# Fitting a minibinder to a barstar-like protein

Our target is a barstar (barnase inhibitor) domain-containing protein from Sporosarcina, possibly just one domain of it.

Target sequence: MEQYNINLKRLEGSYIHFTRDTEKFNHVYCQVESVKETQLFHAIINGGFCLTKEELLKQFYLNLNFPSYFSENWDSFDECINDLEWLESSFFVIFINNFELLLSKDLSERKNFFVILMSSIRDWRDGNNYQSEVVPFSIIIHSNKDIPETFNTNLFEMGVNIF

Our starting minibinder, 81 residues long: SDPLAEEIAAKVEELAAQFEGVPPDIKIRLAGKSRRRVERARAAGGLSPAEERALLRILFPEVLENLRDYAELRRIFDGDS

Let's begin with the site. The binder's second helix lies against an acidic patch formed by the target's D75, D78 and E79, and reaches a target loop carrying N128 and Y130. Its third helix covers the target's nonpolar F114, V115, F151 and M158, along with the positively charged K111 and R122.

All structures and binding outcomes here are predictions from modeling, not measurements. Each variant is made from the best design so far, which we call the working design, and is compared with it.

## 1. R36W

We start in the second helix, where binder R36 forms salt bridges with the target's D75 and E79 and a hydrogen bond to Y130. With tryptophan here, predicted binding is far weaker, and no reliable bound arrangement emerges. A bulky, neutral ring probably makes a poor substitute for a positive charge among these acids. We keep R36.

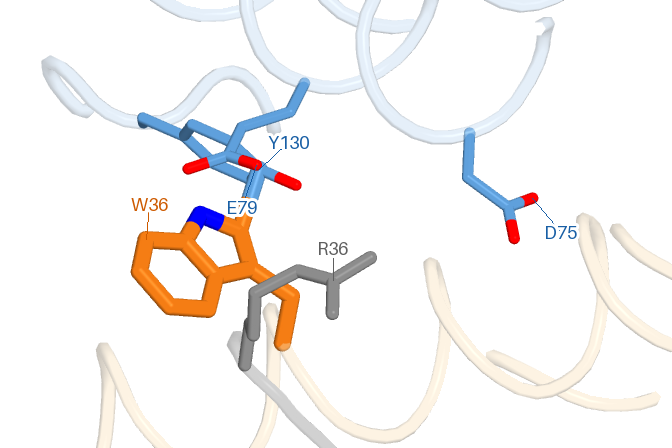
R36W beside target D75, E79 and Y130, with the old side chain in gray, the new one in orange and target residues in blue. Dashes in these pictures mark polar contacts in a single prediction; the text goes by what most predictions agree on, which may be fewer bonds.

## 2. R37K and E65L

This variant changes binder R37, which rests against target N128, and binder E65, which forms a salt bridge with target R122. The pair is predicted to be very damaging, and the binder's placement becomes uncertain. Lysine keeps its charge but changes shape, while leucine gives up a charge altogether. We cannot divide the blame, and we take neither.

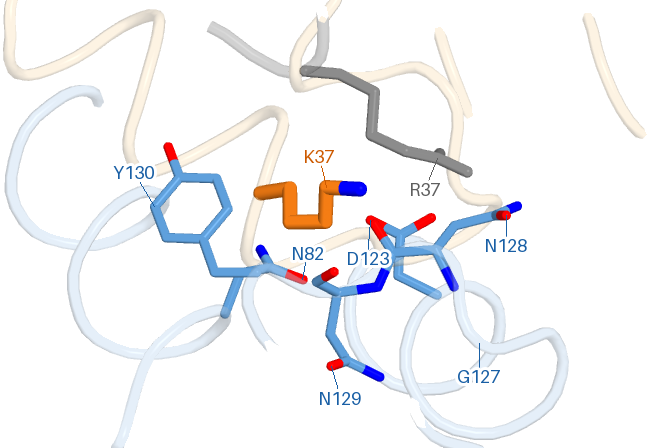
R37K, laid onto the earlier design's pose, near target D123, N128 and Y130.

## 3. Y70M

Now to the third helix, where methionine replaces a tyrosine that lies against the target's K111 and V115. Predicted binding is sharply reduced. We have no trustworthy new contacts to inspect, but a flexible chain may cover this surface less well than a broad, rigid ring. Y70 stays.

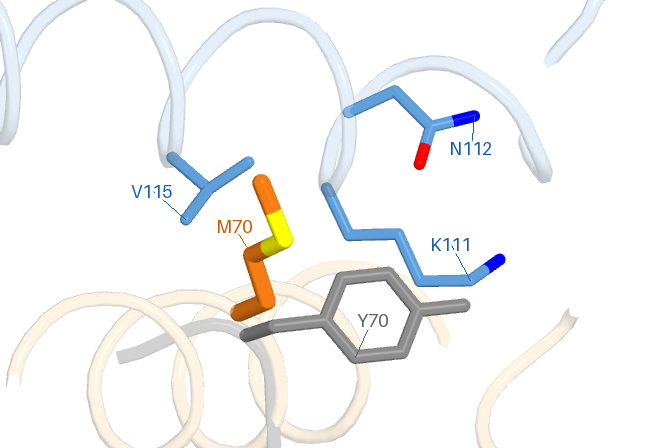
Y70M, overlaid on the earlier design's pose, with target K111, N112 and V115.

## 4. R36E and R75L

Here binder R36, the partner of target D75 and E79, becomes glutamate, and binder R75, which has no lasting target contact, becomes leucine. Together they are predicted to diminish binding greatly, leaving no well-defined complex. Repulsion between E36 and the acidic patch is a plausible cause, although R75L may contribute. Both are dropped.

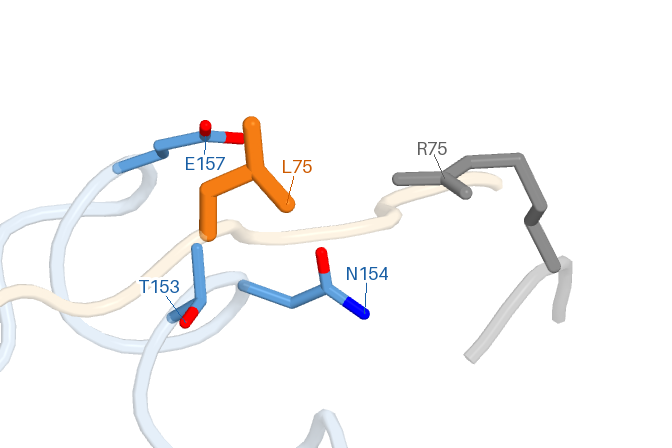
R75L, placed on the earlier design's pose, near target T153, N154 and E157.

## 5. R36E and Y70F

The same charge reversal now comes with Y70F, which removes the hydroxyl from the binder ring touching target K111 and V115. Again predicted binding is much weaker, and the docking is unresolved. R36E is the common factor and the natural suspect, so we learn little about phenylalanine at position 70. We stay with the starting sequence.

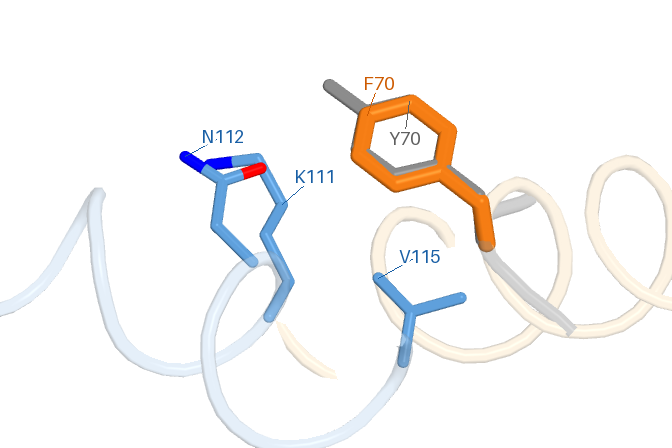
Y70F, superimposed on the earlier design's pose, with target K111, N112 and V115.

## 6. K33Q

Binder K33 forms salt bridges with the target's D78 and D123 and a hydrogen bond to S119. Changing it to glutamine is predicted to be harmful.

Q33 keeps the bond to S119 but loses the salt bridges, and binder R36 trades its bridge to target E79 for one to D78. The hydrogen bond alone is apparently not enough between these acids, so we retain lysine.

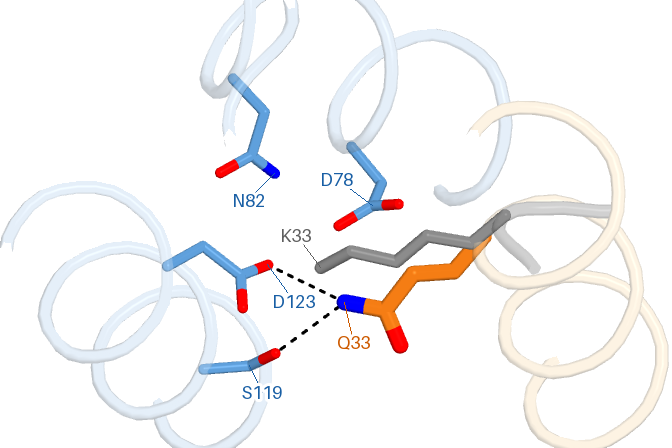
K33Q among target D78, N82, S119 and D123.

## 7. R37Q

Next, glutamine replaces binder R37, whose only steady contact is with target N128. Predicted binding is far weaker, with no dependable placement of the binder. That modest contact hardly explains so large an effect. Perhaps arginine's reach or its positive charge matters near the target's acids. R37 remains.

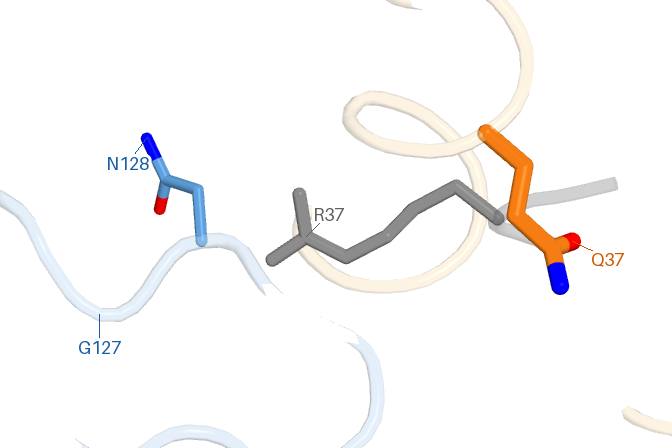
R37Q next to target G127 and N128.

## 8. E72I and F77Q

Binder E72 touches target M158 and sits near the like charge of E157, while binder F77 nestles among target R110, K111, F114 and F151. Mutating them to isoleucine and glutamine is predicted to be highly damaging.

The resulting complex is too uncertain to read. Removing an aromatic ring from a largely nonpolar recess seems the likelier cause, but the mutations are not tested separately. Neither goes forward.

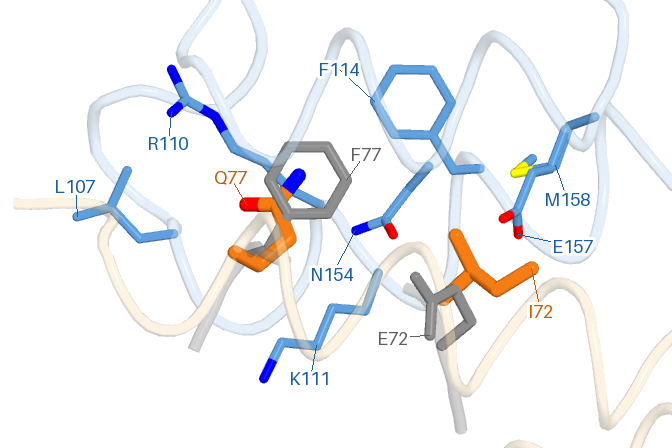
F77Q and E72I with target R110, K111, F114, E157 and M158.

## 9. S34V

Binder S34, in the second helix, makes no persistent contact with the target. Putting valine there is predicted to boost binding.

V34 has no steady target partner either, and binder R36 loses its salt bridge to target E79, so the contacts do not explain the gain. Better packing within the binder is one possibility. S34V enters the working design.

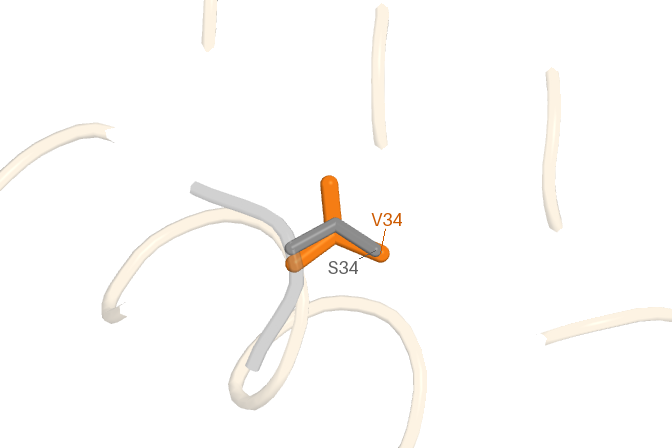
S34V, with no target residue close enough to be drawn.

## 10. K33H and R40F

In the working design, K33 pairs with target D78 and D123. Binder R40 pairs with target D83, leans on Y130 and hydrogen-bonds to its backbone. With histidine and phenylalanine in their places, predicted binding is greatly reduced, and no convincing complex forms. Both rings are shorter, and histidine is mostly neutral, so lost charge pairing is a reasonable guess. We discard the pair.

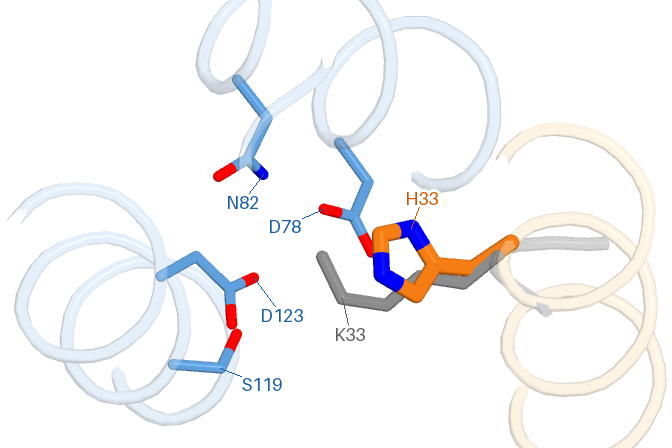
K33H, laid onto the earlier design's pose, with target D78, N82, S119 and D123.

## 11. F77Y

This mutation adds a hydroxyl to binder F77, the ring lodged against target R110, K111, F114 and F151. Predicted binding is weaker.

Y77 keeps the other neighbors but loses F114, and binder R40 and E62 lose hydrogen bonds to the target loop. The recess probably accommodates a polar tip poorly, which would also fit the variant containing F77Q. We keep phenylalanine.

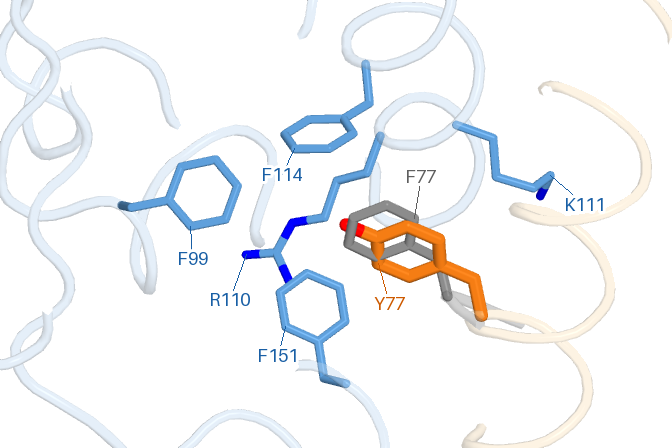
F77Y among target F99, R110, K111, F114 and F151.

## 12. P23D and E65Q

Binder P23 sits in a loop without a regular target partner, and binder E65 forms a salt bridge with target R122. Changing them to aspartate and glutamine is predicted to be advantageous.

D23 makes no steady contact in this variant. Q65 rests against R122, while binder E62 takes over the salt bridge and releases target N128. That handover may make the charge at position 65 dispensable, though we cannot credit either mutation alone. Both join the working design.

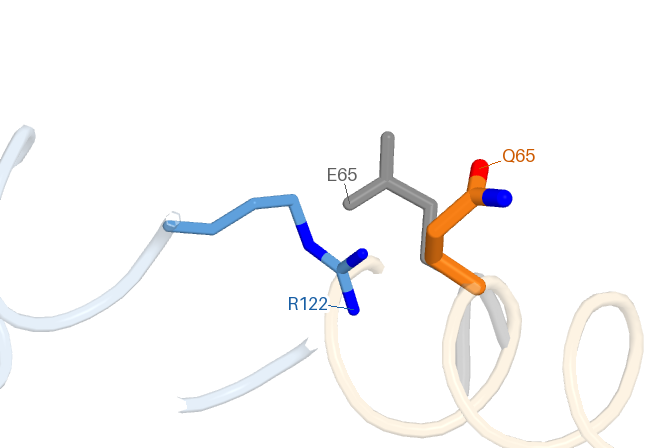
E65Q beside target R122.

## 13. R29M

Methionine now replaces binder R29, which lies against target W74, D75 and I116 and forms a salt bridge with target D78. Predicted binding is improved.

M29 touches all the same residues without the salt bridge. Elsewhere, binder D23 gains a hydrogen bond to target N112, though it also nears the like-charged E109, and binder R36 lets go of target Y130. Beside W74 and I116, nonpolar packing may be worth more than a charge that must shed water to fit. We carry R29M forward.

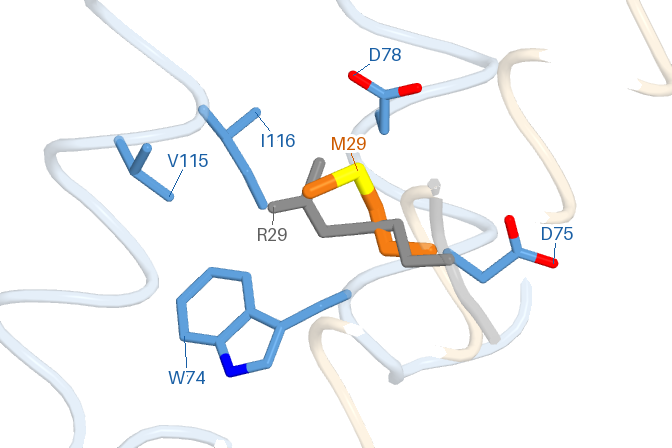
R29M with target W74, D75, D78, V115 and I116.

## 14. R37K and R40E

Both of these binder arginines face the target loop: R37 touches N128, while R40 rests on Y130 and hydrogen-bonds to S132 and the N129 backbone. With lysine at 37 and glutamate at 40, predicted binding is essentially unchanged.

K37 touches N128 and Y130 and adds a salt bridge to target D123. E40 still engages Y130 and S132, so gains and losses may cancel. Lysine can evidently serve at 37 in this setting, which casts some suspicion on E65L in variant 2. The working design stays as it is.

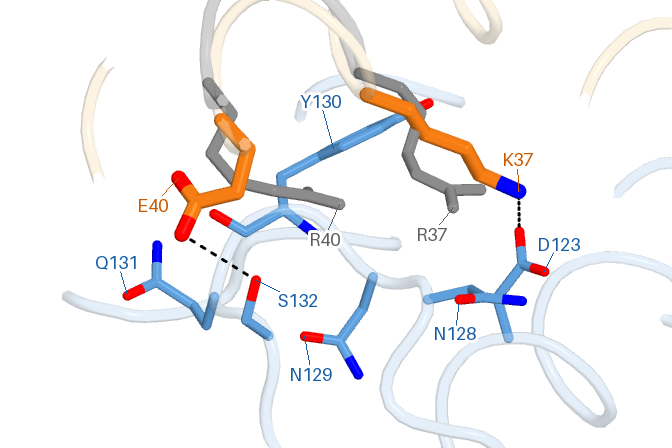
R40E and R37K near target D123, N128, N129, Y130 and S132.

## 15. R35L

Binder R35 forms a salt bridge with target D75. Leucine in its place is predicted to be harmless, with no clear gain. L35 has no steady hold on the target, so the bridge appears dispensable, perhaps because binder R36 also pairs with D75. We leave R35 in place.

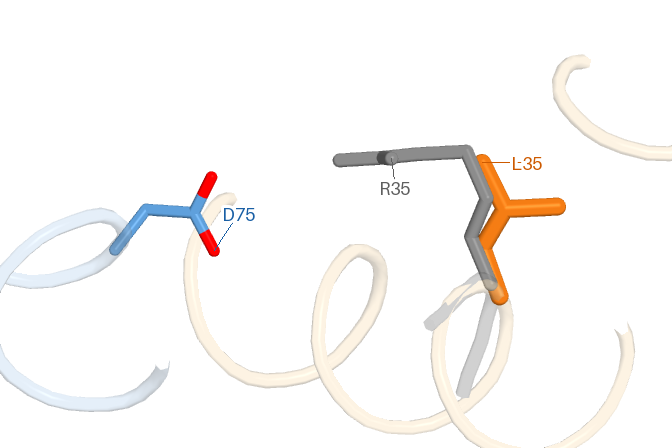
R35L beside target D75.

## 16. M29F

We return to binder M29, which touches target W74, D75, D78 and I116, and try phenylalanine. Predicted binding stays about the same. The ring retains D78 and I116 but loses the others, suggesting that this position accepts more than one nonpolar shape. Methionine stays.

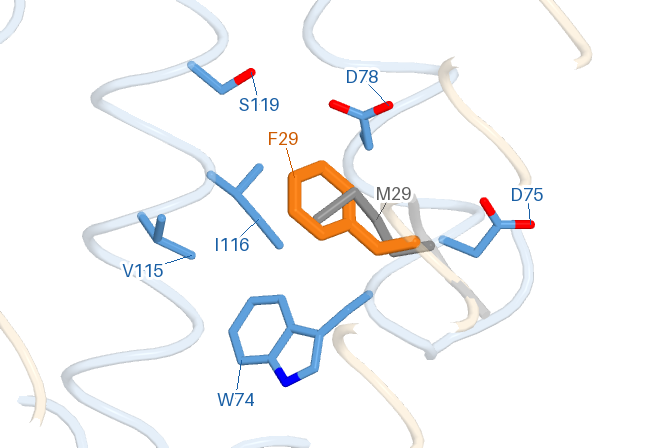
M29F with target W74, D75, D78 and I116.

## 17. D25E

Binder D25 pairs with target K53 and lies near the negative charge of target E109. Lengthening it to glutamate is predicted to be tolerated, without a clear benefit. E25 keeps the salt bridge, touches target N73 and W74, and hydrogen-bonds to the W74 backbone. Binder R35 meanwhile loses its bridge to target D75. The added contacts may be offset by the cost of ordering a longer side chain. We keep D25.

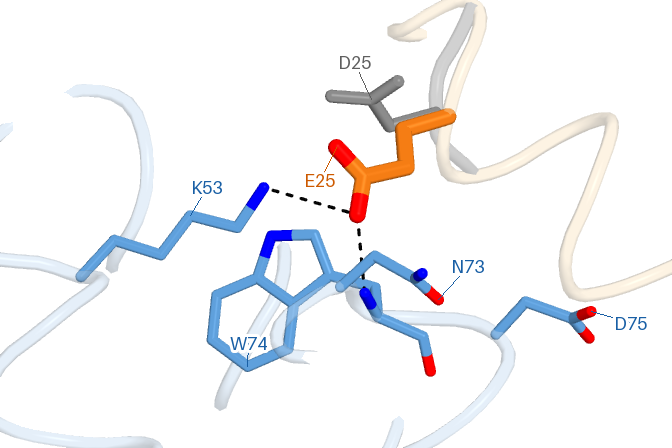
D25E near target K53, N73, W74 and D75.

## 18. R74H

In the third helix, histidine replaces binder R74, which rests against target K111. There is little change in predicted binding. H74 touches K111 too, so this contact probably does not depend on arginine's length or charge. The mutation is not adopted.

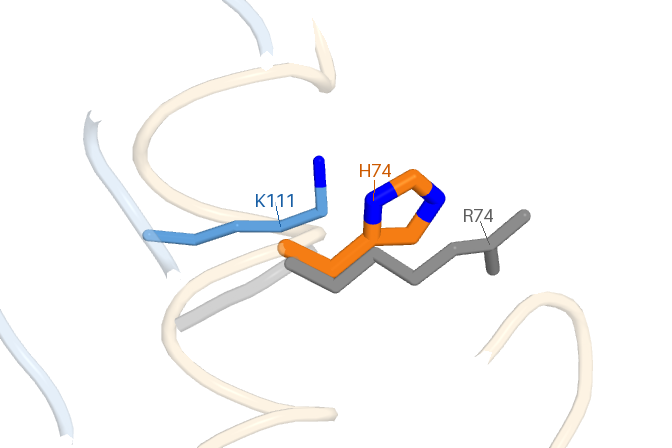
R74H beside target K111.

## What this target wants

The best design carries P23D, R29M, S34V and E65Q. Its predicted binding is far stronger than that of the starting design, and its interface is modeled with confidence.

Final sequence: SDPLAEEIAAKVEELAAQFEGVDPDIKIMLAGKVRRRVERARAAGGLSPAEERALLRILFPEVLQNLRDYAELRRIFDGDS

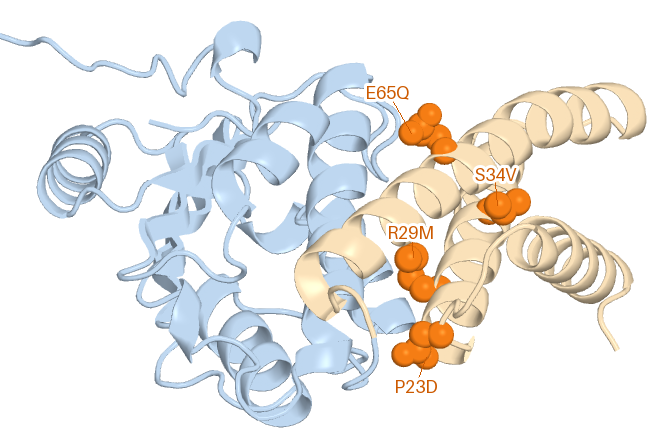
The whole final complex, with the target in pale blue, the binder in pale orange and side chains that differ from the start as orange spheres.

So what do we take away? On the binder's second helix, the predictions favor positive side chains at 33 and 36, facing the target's D75, D78 and D123, and a long, positive one at 37 beside the target loop. At binder position 29 they favor a nonpolar residue against target I116, with methionine and phenylalanine doing about equally well.

On the third helix, they favor tyrosine over methionine at 70, against target K111 and V115, and phenylalanine at 77, against target F114 and F151. Binder L73 and I76 extend that nonpolar surface and D69 pairs with target R122, although no variant tests them. The predictions also favor valine at 34, and D23 with Q65 as a pair, for less obvious reasons.

There appears to be latitude at binder positions 25, 35 and 74, and at 40 when glutamate comes with K37. What the predictions warn against is removing or reversing the positive charges at 33, 36 and 37, giving up the ring at 70, or putting a polar group at 77.